# Side-chain choices for a nanobody against sporulation initiation phosphotransferase F

The nanobody covers a stretch of helix and neighbouring loops on sporulation initiation phosphotransferase F. The helix carries hydrophobic side chains, with a cluster of aspartates near one end and basic residues toward the other.

Target sequence: MYDTILCIDDDPIALLLCKKVITRFDFSKEIVTAQNGEEALQYFNGIKYATAAIKKKPQLIFLDLNMPVMGGWEFLDHFIERDYNQFNTIPVVVLSSTIDPQDVEKSKEYPIIIDFLSKPITIDILNYLSEKILKNK

Starting nanobody: EVQLLESGGGEVQPGGSLRLSCAASGFTLGDYAMSWYRQAPGKQREWVSVIFDSGDTEYAESVKGRFTISRDNAKNTLYLQMSSLRAEDTAVYYCAKPERPSMTRPAYWGQGTLVTVKP

Predicted complex (target, then binder):
């Protein structure tokens, strides 16, 4: 069981489903959500600058790519920079409604991305991820 | 051509009820996760409710227990039954369809129907 995970998706229905499945599988004690890349970066800035003493560092990120304000690729481009060095080893799982070959190829440019999976998130996906992450330690 | 046409909006007193309809054409409504959104004056559009292809439903916390989403697949029509209406429910209500059956993010919107809850 993770202590804290971060789900980044502008779709409130996707976030609701993510919370329900994660809770039902006991995958994490706490689930933090962000509705775009900018909100996600602000969460990490709160930890980085000690402006949010209660906020916890996520151990895994579920990331949607297509979001307004700041999409998933733009988030990753900021997140992998040295300003976020204390966080940019957190593994990222991309969740997408469609497995686009161009997006899969681009994800290879980001070693932090450990998998590229389709929405909706399911208990089977969480079981698969649990086994994959344990196996790769 | 995908088309969504909302109707049933109007003026109502606090505590009142309204039933919104969304007539769909160009696709089979029951194959998709269909949703209602609303936009109050000066605010961002917000999600209200969804009905999945399975018939399962979910609601935003602000409307849970007061609103009921439903559909009639024979009429290809989505509904929102609103009761115990409050001033904060005043908004233009939109129905929304995703691009594909497995998706939830809206791709197509209706023109909207105005609901006004008078003080």
């Amino acid at each position: 069981m993770y202590d804290t995970i971060l789900c980044i998706d502008d779709d409130p229905i996707a976030l609701l489903l993510c919370k329900k499945v994660i809770t039902r599988f006991d995958f994490s004690k706490e689930i933090v959500t962000a509705q775009n890349g900018e909100e996600a970066l602000q969460y990490f800035n709160g930890i980085k600058y000690a402006t949010a003493a209660i906020k916890k560092k996520p151990q895994l990120i579920f990331l949607d790519l297509n979001m307004p304000v700041m999409g998933g690729w733009e988030f990753l481009d900021h997140f992998i920079e040295r300003d976020y060095n204390q966080f940019n080893t957190i593994p990222v799982v991309v969740l997408s409604s469609t497995i686009d070959p161009q997006d899969v190829e681009k994800s290879k440019e980001y070693p932090i991305i450990i998998d590229f999976l389709s929405k909706p998130i399911t208990i089977d996906i969480l079981n698969y991820l649990s086994e994959k992450i344990l196996k790769n330690k | 051509e995908v088309q969504l046409l909302e109707s049933g909006g109007g003026e109502v007193q606090p505590g009142g009820s309204l039933r919104l309809s969304c007539a769909a054409s160009g696709f089979t409504l029951g194959d998709y996760a269909m949703s209602w959104y609303r936009q109050a004056p000066g605010k961002q559009r917000e999600w209200v409710s969804v009905i999945f292809d399975s018939g399962d439903t979910e609601y935003a916390e602000s409307v849970k227990g007061r609103f009921t989403i439903s559909r009639d697949n024979a009429k290809n029509t989505l509904y929102l039954q609103m009761s115990s209406l409050r001033a904060e429910d005043t908004a233009v209500y939109y129905c929304a369809k995703p691009e594909r059956p497995s998706m939830t993010r809206p791709a197509y919107w209706g023109q909207g129907t105005l609901v006004t809850v008078k003080p």

Every structure and binding effect here comes from computation, with nothing measured at the bench. Numbering runs sequentially along each chain, without an antibody scheme. Each round mutates the incumbent, meaning the best nanobody so far.

## Round 1: V50F

V50 in CDR2 rests against the target's I13. Once V50F is made, the predicted interaction is severely undermined, and the model finds no reliable placement for the nanobody. The space beside I13 probably cannot take an aromatic ring, so valine stays.

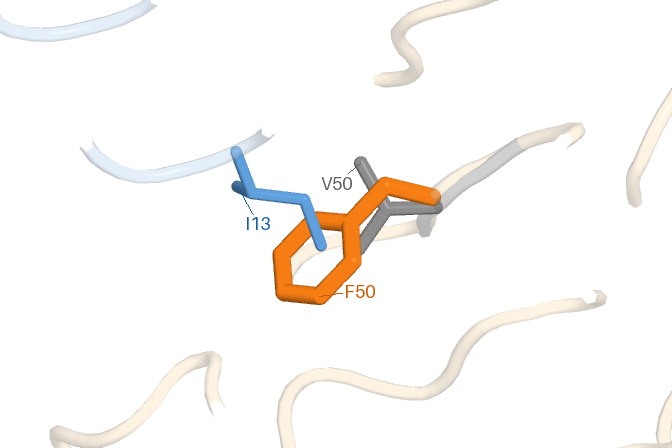
V50F overlaid on the earlier pose beside target I13, with the old side chain gray, the new one orange and the target blue. In every panel, a dashed line is a polar contact in that particular model; some don't hold up in repeat predictions, and the text doesn't count them.

## Round 2: R100K and S102Y

In CDR3, R100 hydrogen-bonds to target T98, while S102 grazes target P120. This pair is probably indistinguishable from the incumbent in predicted binding. K100 has no steady partner, and Y102 lies against target S97. The loss and gain may cancel, or neither may matter much. The pair is not kept.

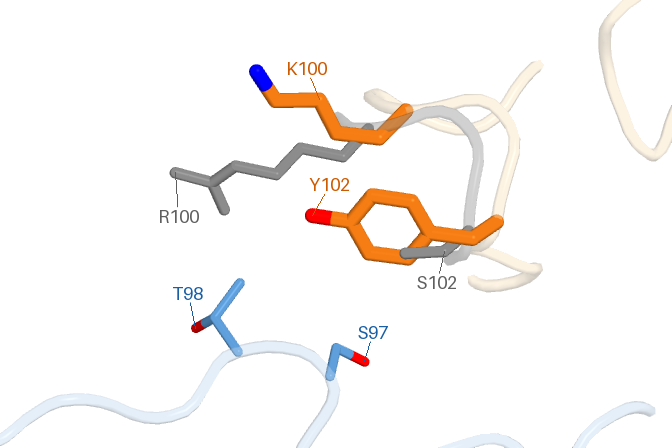
R100K and S102Y with target S97 and T98.

## Round 3: T104N

T104 in CDR3 hydrogen-bonds to target D11 and touches I13. In the T104N variant, modelled binding is far weaker than in the incumbent, with no dependable pose. Threonine offers a hydroxyl and a methyl close to the backbone, and the longer, more polar asparagine probably cannot serve both neighbours. Threonine stays.

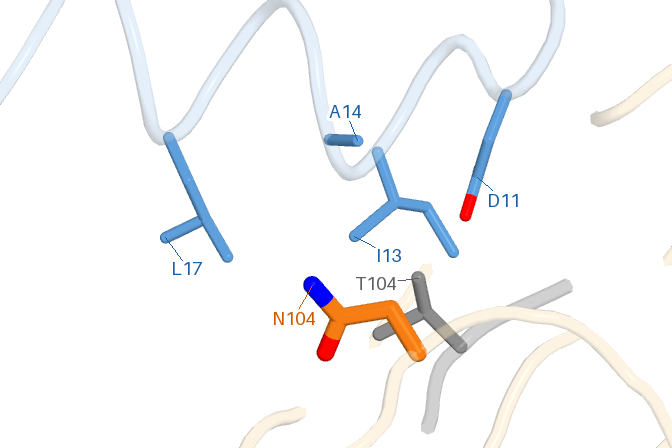
T104N with target D11, I13, A14 and L17.

## Round 4: F52Y and R100Y

F52 in CDR2 covers the target's I13 and L17, and R100 bonds to its T98. With both replaced by tyrosine, binding is expected to fall sharply. No convincing complex forms in the model, and both mutations are dropped. Burying a hydroxyl against the hydrophobic helix could be costly, but either mutation might be responsible.

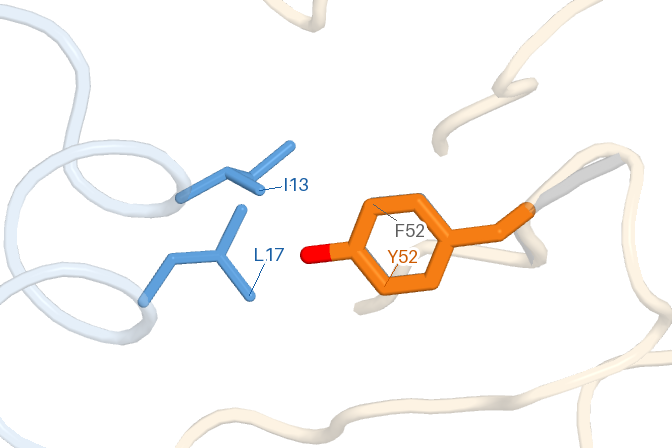
F52Y overlaid on the earlier pose, with target I13 and L17.

## Round 5: S35T and R100Y

S35 in CDR1 only brushes target I13, while R100 still reaches target T98. Once these mutations are made, the computed interaction is badly weakened and the docking becomes uncertain. R100Y is shared with the previous round, which makes it a suspect, although threonine's extra methyl could also crowd I13. The incumbent stands.

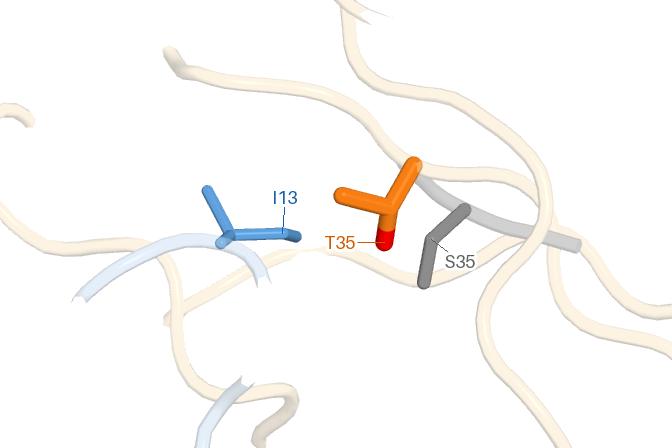
S35T with target I13.

## Round 6: A33H and R100K

A33 in CDR1 has no steady target contact, and R100 has its hydrogen bond to target T98. This pair is flagged as probably far tighter than the incumbent, and replaces it.

H33 lightly touches target L17, and K100 holds nothing consistently. Elsewhere, binder F52 gains target K20, binder S102 settles against target P120, and binder T104 gains target A14, while binder M103 leaves target S97. This suggests that the loops reseat on the target, though neither mutation can take the credit alone.

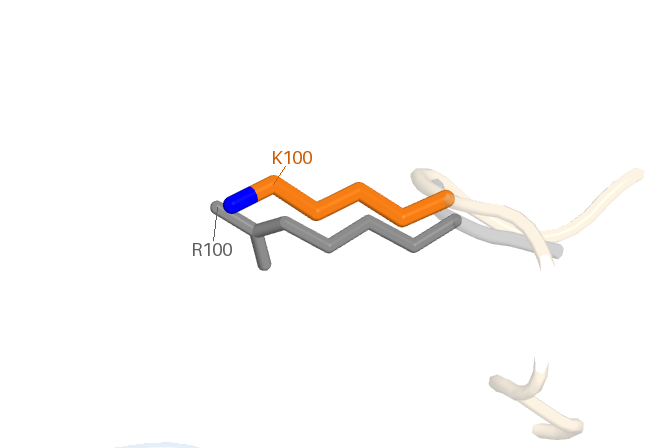
R100K with the old binder overlaid on the new pose and no target residue close enough to draw.

## Round 7: G30S and G55D

Neither G30 in CDR1 nor G55 in CDR2 steadily contacts the target. With both mutated, binding is expected to stay about level with the incumbent. The new side chains also find no partner, although binder M103 regains target S97. Both positions seem peripheral, and the glycines stay.

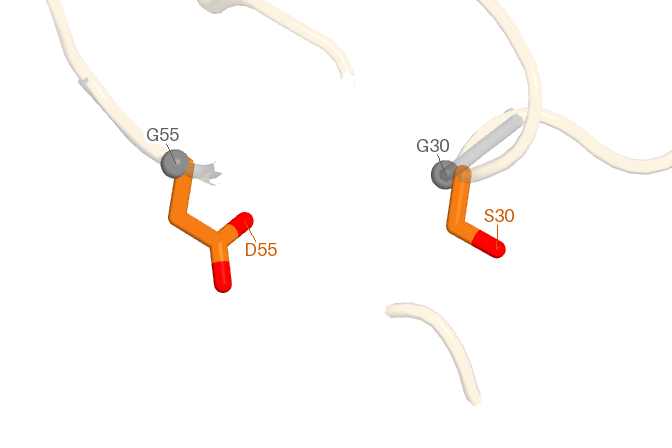
G30S and G55D, with no target residue close enough to draw.

## Round 8: V50Y and R105K

V50 sits against target I13. R105 in CDR3 forms salt bridges with target D9, D10 and D64 and a backbone hydrogen bond to D11, close to the like-charged K119. Once both mutations are made, the predicted interaction is severely undermined, leaving no trustworthy pose.

Tyrosine probably crowds position 50, as phenylalanine seemed to. Lysine may also span the aspartates less well than arginine's broad guanidinium group, but this pair cannot establish that. Neither is kept.

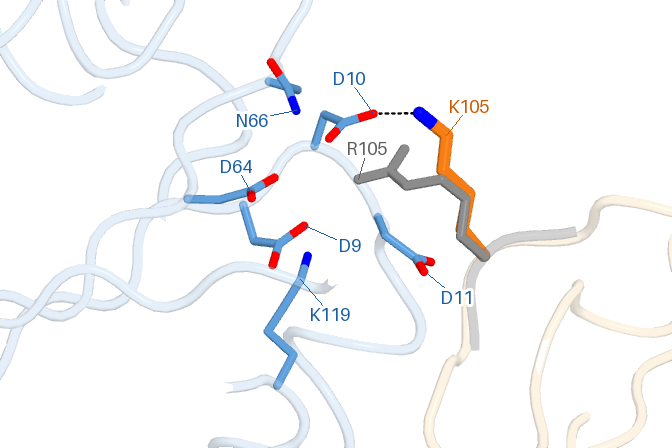
R105K with target D9, D10, D11, D64, N66 and K119.

## Round 9: F52W

F52 now lies across target I13, L17 and K20. In the F52W variant, predicted binding is about as strong as in the incumbent. W52 covers target I13, L16 and L17, and the salt bridge to K20 passes from binder E58 to D56. There appears to be room for a larger ring without a clear benefit, so phenylalanine stays.

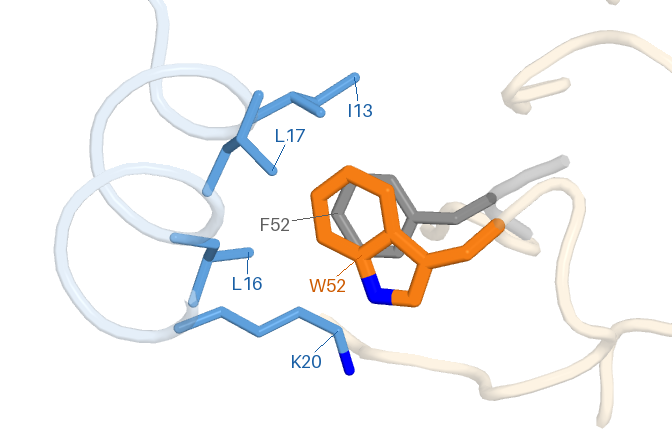
F52W with target I13, L16, L17 and K20.

## Round 10: S102D and T104S

S102 rests on target P120, while T104 bonds to target D11 and touches I13 and A14. For this variant, binding is expected to decrease relative to the incumbent.

Both new residues keep those partners, but binder F52 shifts from target I13 to L16, and binder D56 takes over target K20 from E58. Losing threonine's methyl may loosen the packing, or the aspartate may be unwelcome near an acidic surface. Both are dropped.

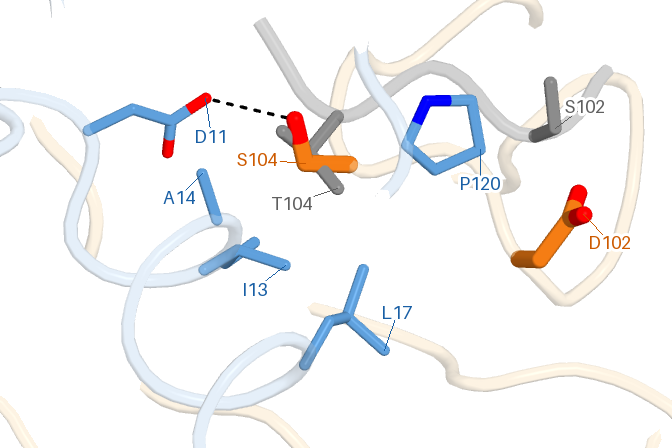
S102D and T104S with target D11, I13, A14, L17 and P120.

## Round 11: S54D

S54 in CDR2 has no lasting contact with the target. Once S54D is made, the predicted interaction is strengthened, and this variant becomes the incumbent.

D54 forms salt bridges with target K20 and R24. Binder D56 replaces E58 against K20, and binder F52 adds target L16. The handover to D56 also appeared in rounds 9 and 10 without a gain, so the likelier cause is the new carboxylate facing the basic end of the helix.

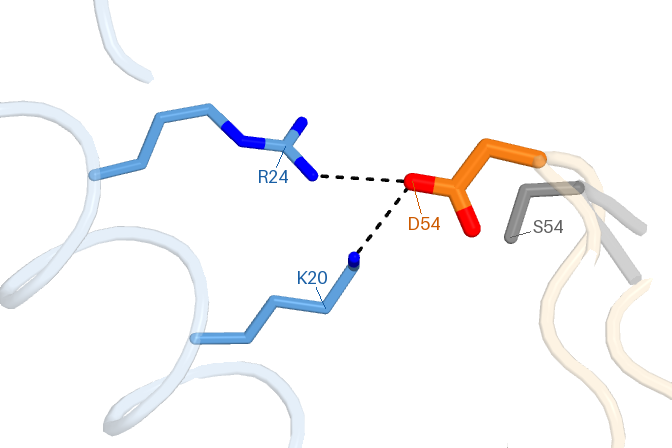
S54D with target K20 and R24.

## Round 12: T104R

T104 now nestles among target I13, A14 and L17 while bonding to D11. T104R is flagged as probably far looser than the incumbent, and no credible pose emerges. A long, charged side chain seems unable to fit this snug, largely hydrophobic spot. Threonine is retained.

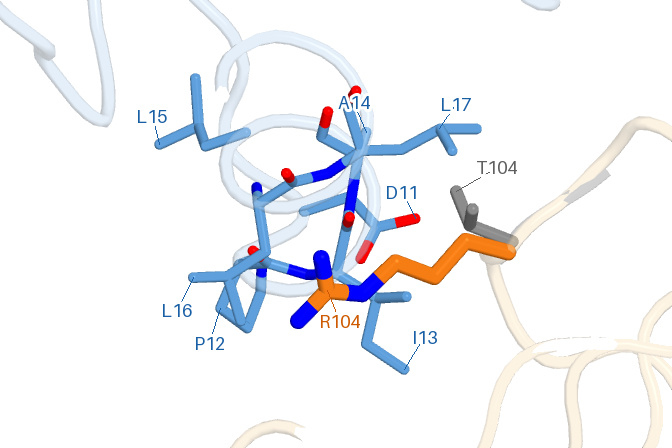
T104R overlaid on the earlier pose, with target residues D11 through L17.

## Round 13: F52Y and T104L

F52 spans target I13, L16, L17 and K20, and T104 links target D11 with the helix. In the double variant, computed binding is far weaker, with no reliable placement. Leucine is bulkier than threonine and lacks its hydroxyl, while tyrosine brings a polar group to a greasy surface. Either could explain the result, and neither is carried forward.

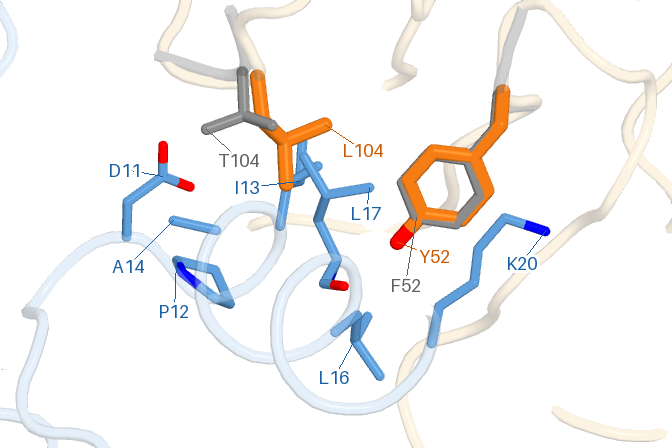
F52Y and T104L overlaid on the earlier pose, with target residues including D11, I13, L17 and K20.

## Round 14: D56G and S102T

D56 in CDR2 leans on target K20 and forms salt bridges with it and R24, while S102 touches target P120. With both mutations, binding is expected to drop steeply.

G56 has no steady contact, whereas T102 keeps P120. Binder F52 also loses target L16, and binder T104 loses target L17. The missing salt bridges are a plausible cause, though branching at 102 may contribute. The incumbent is unchanged.

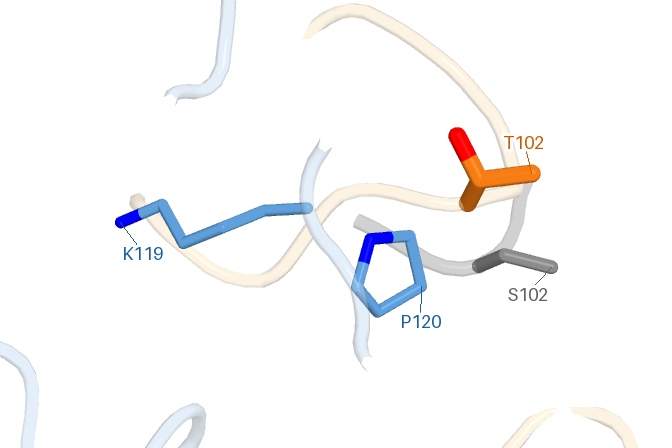
S102T with target K119 and P120.

## Round 15: S102G

S102 still sits against target P120. Once S102G is made, the modelled interaction is strengthened, making this the new incumbent. G102 only skims target L17 and P120, so the contacts do not explain the gain. Glycine may let CDR3 adopt a more comfortable backbone shape.

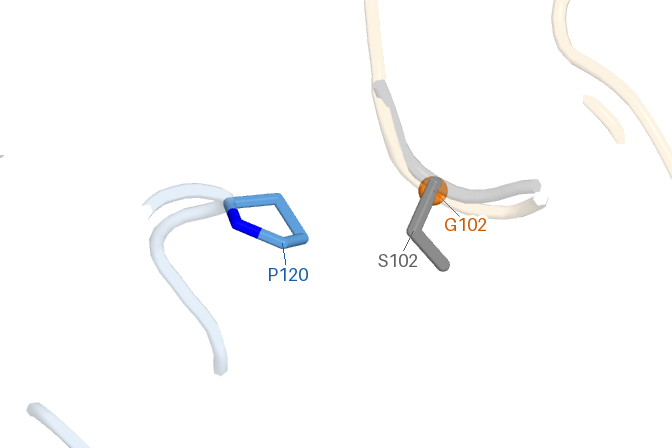
S102G with target P120.

## Round 16: H33Y

H33 in CDR1 makes glancing contact with target L17. In the H33Y variant, predicted binding is weaker than in the incumbent. Y33 actually sits more fully against L17, so contact alone does not account for the loss. The larger ring may disturb neighbouring loops, and histidine stays.

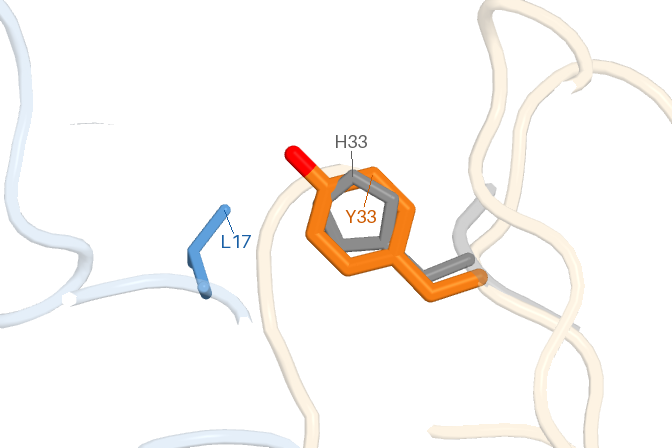
H33Y with target L17.

## What the predictions favor

The best design overall carries A33H, S54D, R100K and S102G. Its predicted binding is far better than the start's, and its interface is modelled with confidence.

Final nanobody: EVQLLESGGGEVQPGGSLRLSCAASGFTLGDYHMSWYRQAPGKQREWVSVIFDDGDTEYAESVKGRFTISRDNAKNTLYLQMSSLRAEDTAVYYCAKPEKPGMTRPAYWGQGTLVTVKP

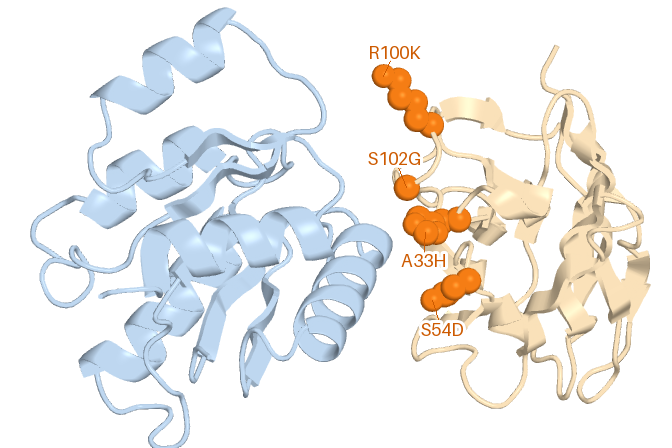
The final complex, with the target pale blue, the binder pale orange and side chains that differ from the start as orange spheres.

The predictions favor a hydrophobic cover over target I13 and the adjoining helix, supplied by binder Y37, W47, V50 and F52, with E58 also touching target L16. Position 50 does best with compact valine, while 52 accepts phenylalanine or tryptophan.

On either side, they favor complementary charge: binder R105 at target D9, D10 and D64, and binder D54 and D56 at the basic patch of K20 and R24. Binder position 104 prefers threonine, which bonds to target D11 while fitting against the helix. At the binder's margins, glycine is favored over serine at 102, and histidine over tyrosine at 33.

The clearest things to avoid are an aromatic ring at 50 and longer side chains at 104. Tyrosine at 52 or 100, lysine at 105 and removal of D56 also look risky, though each was tested only alongside another mutation.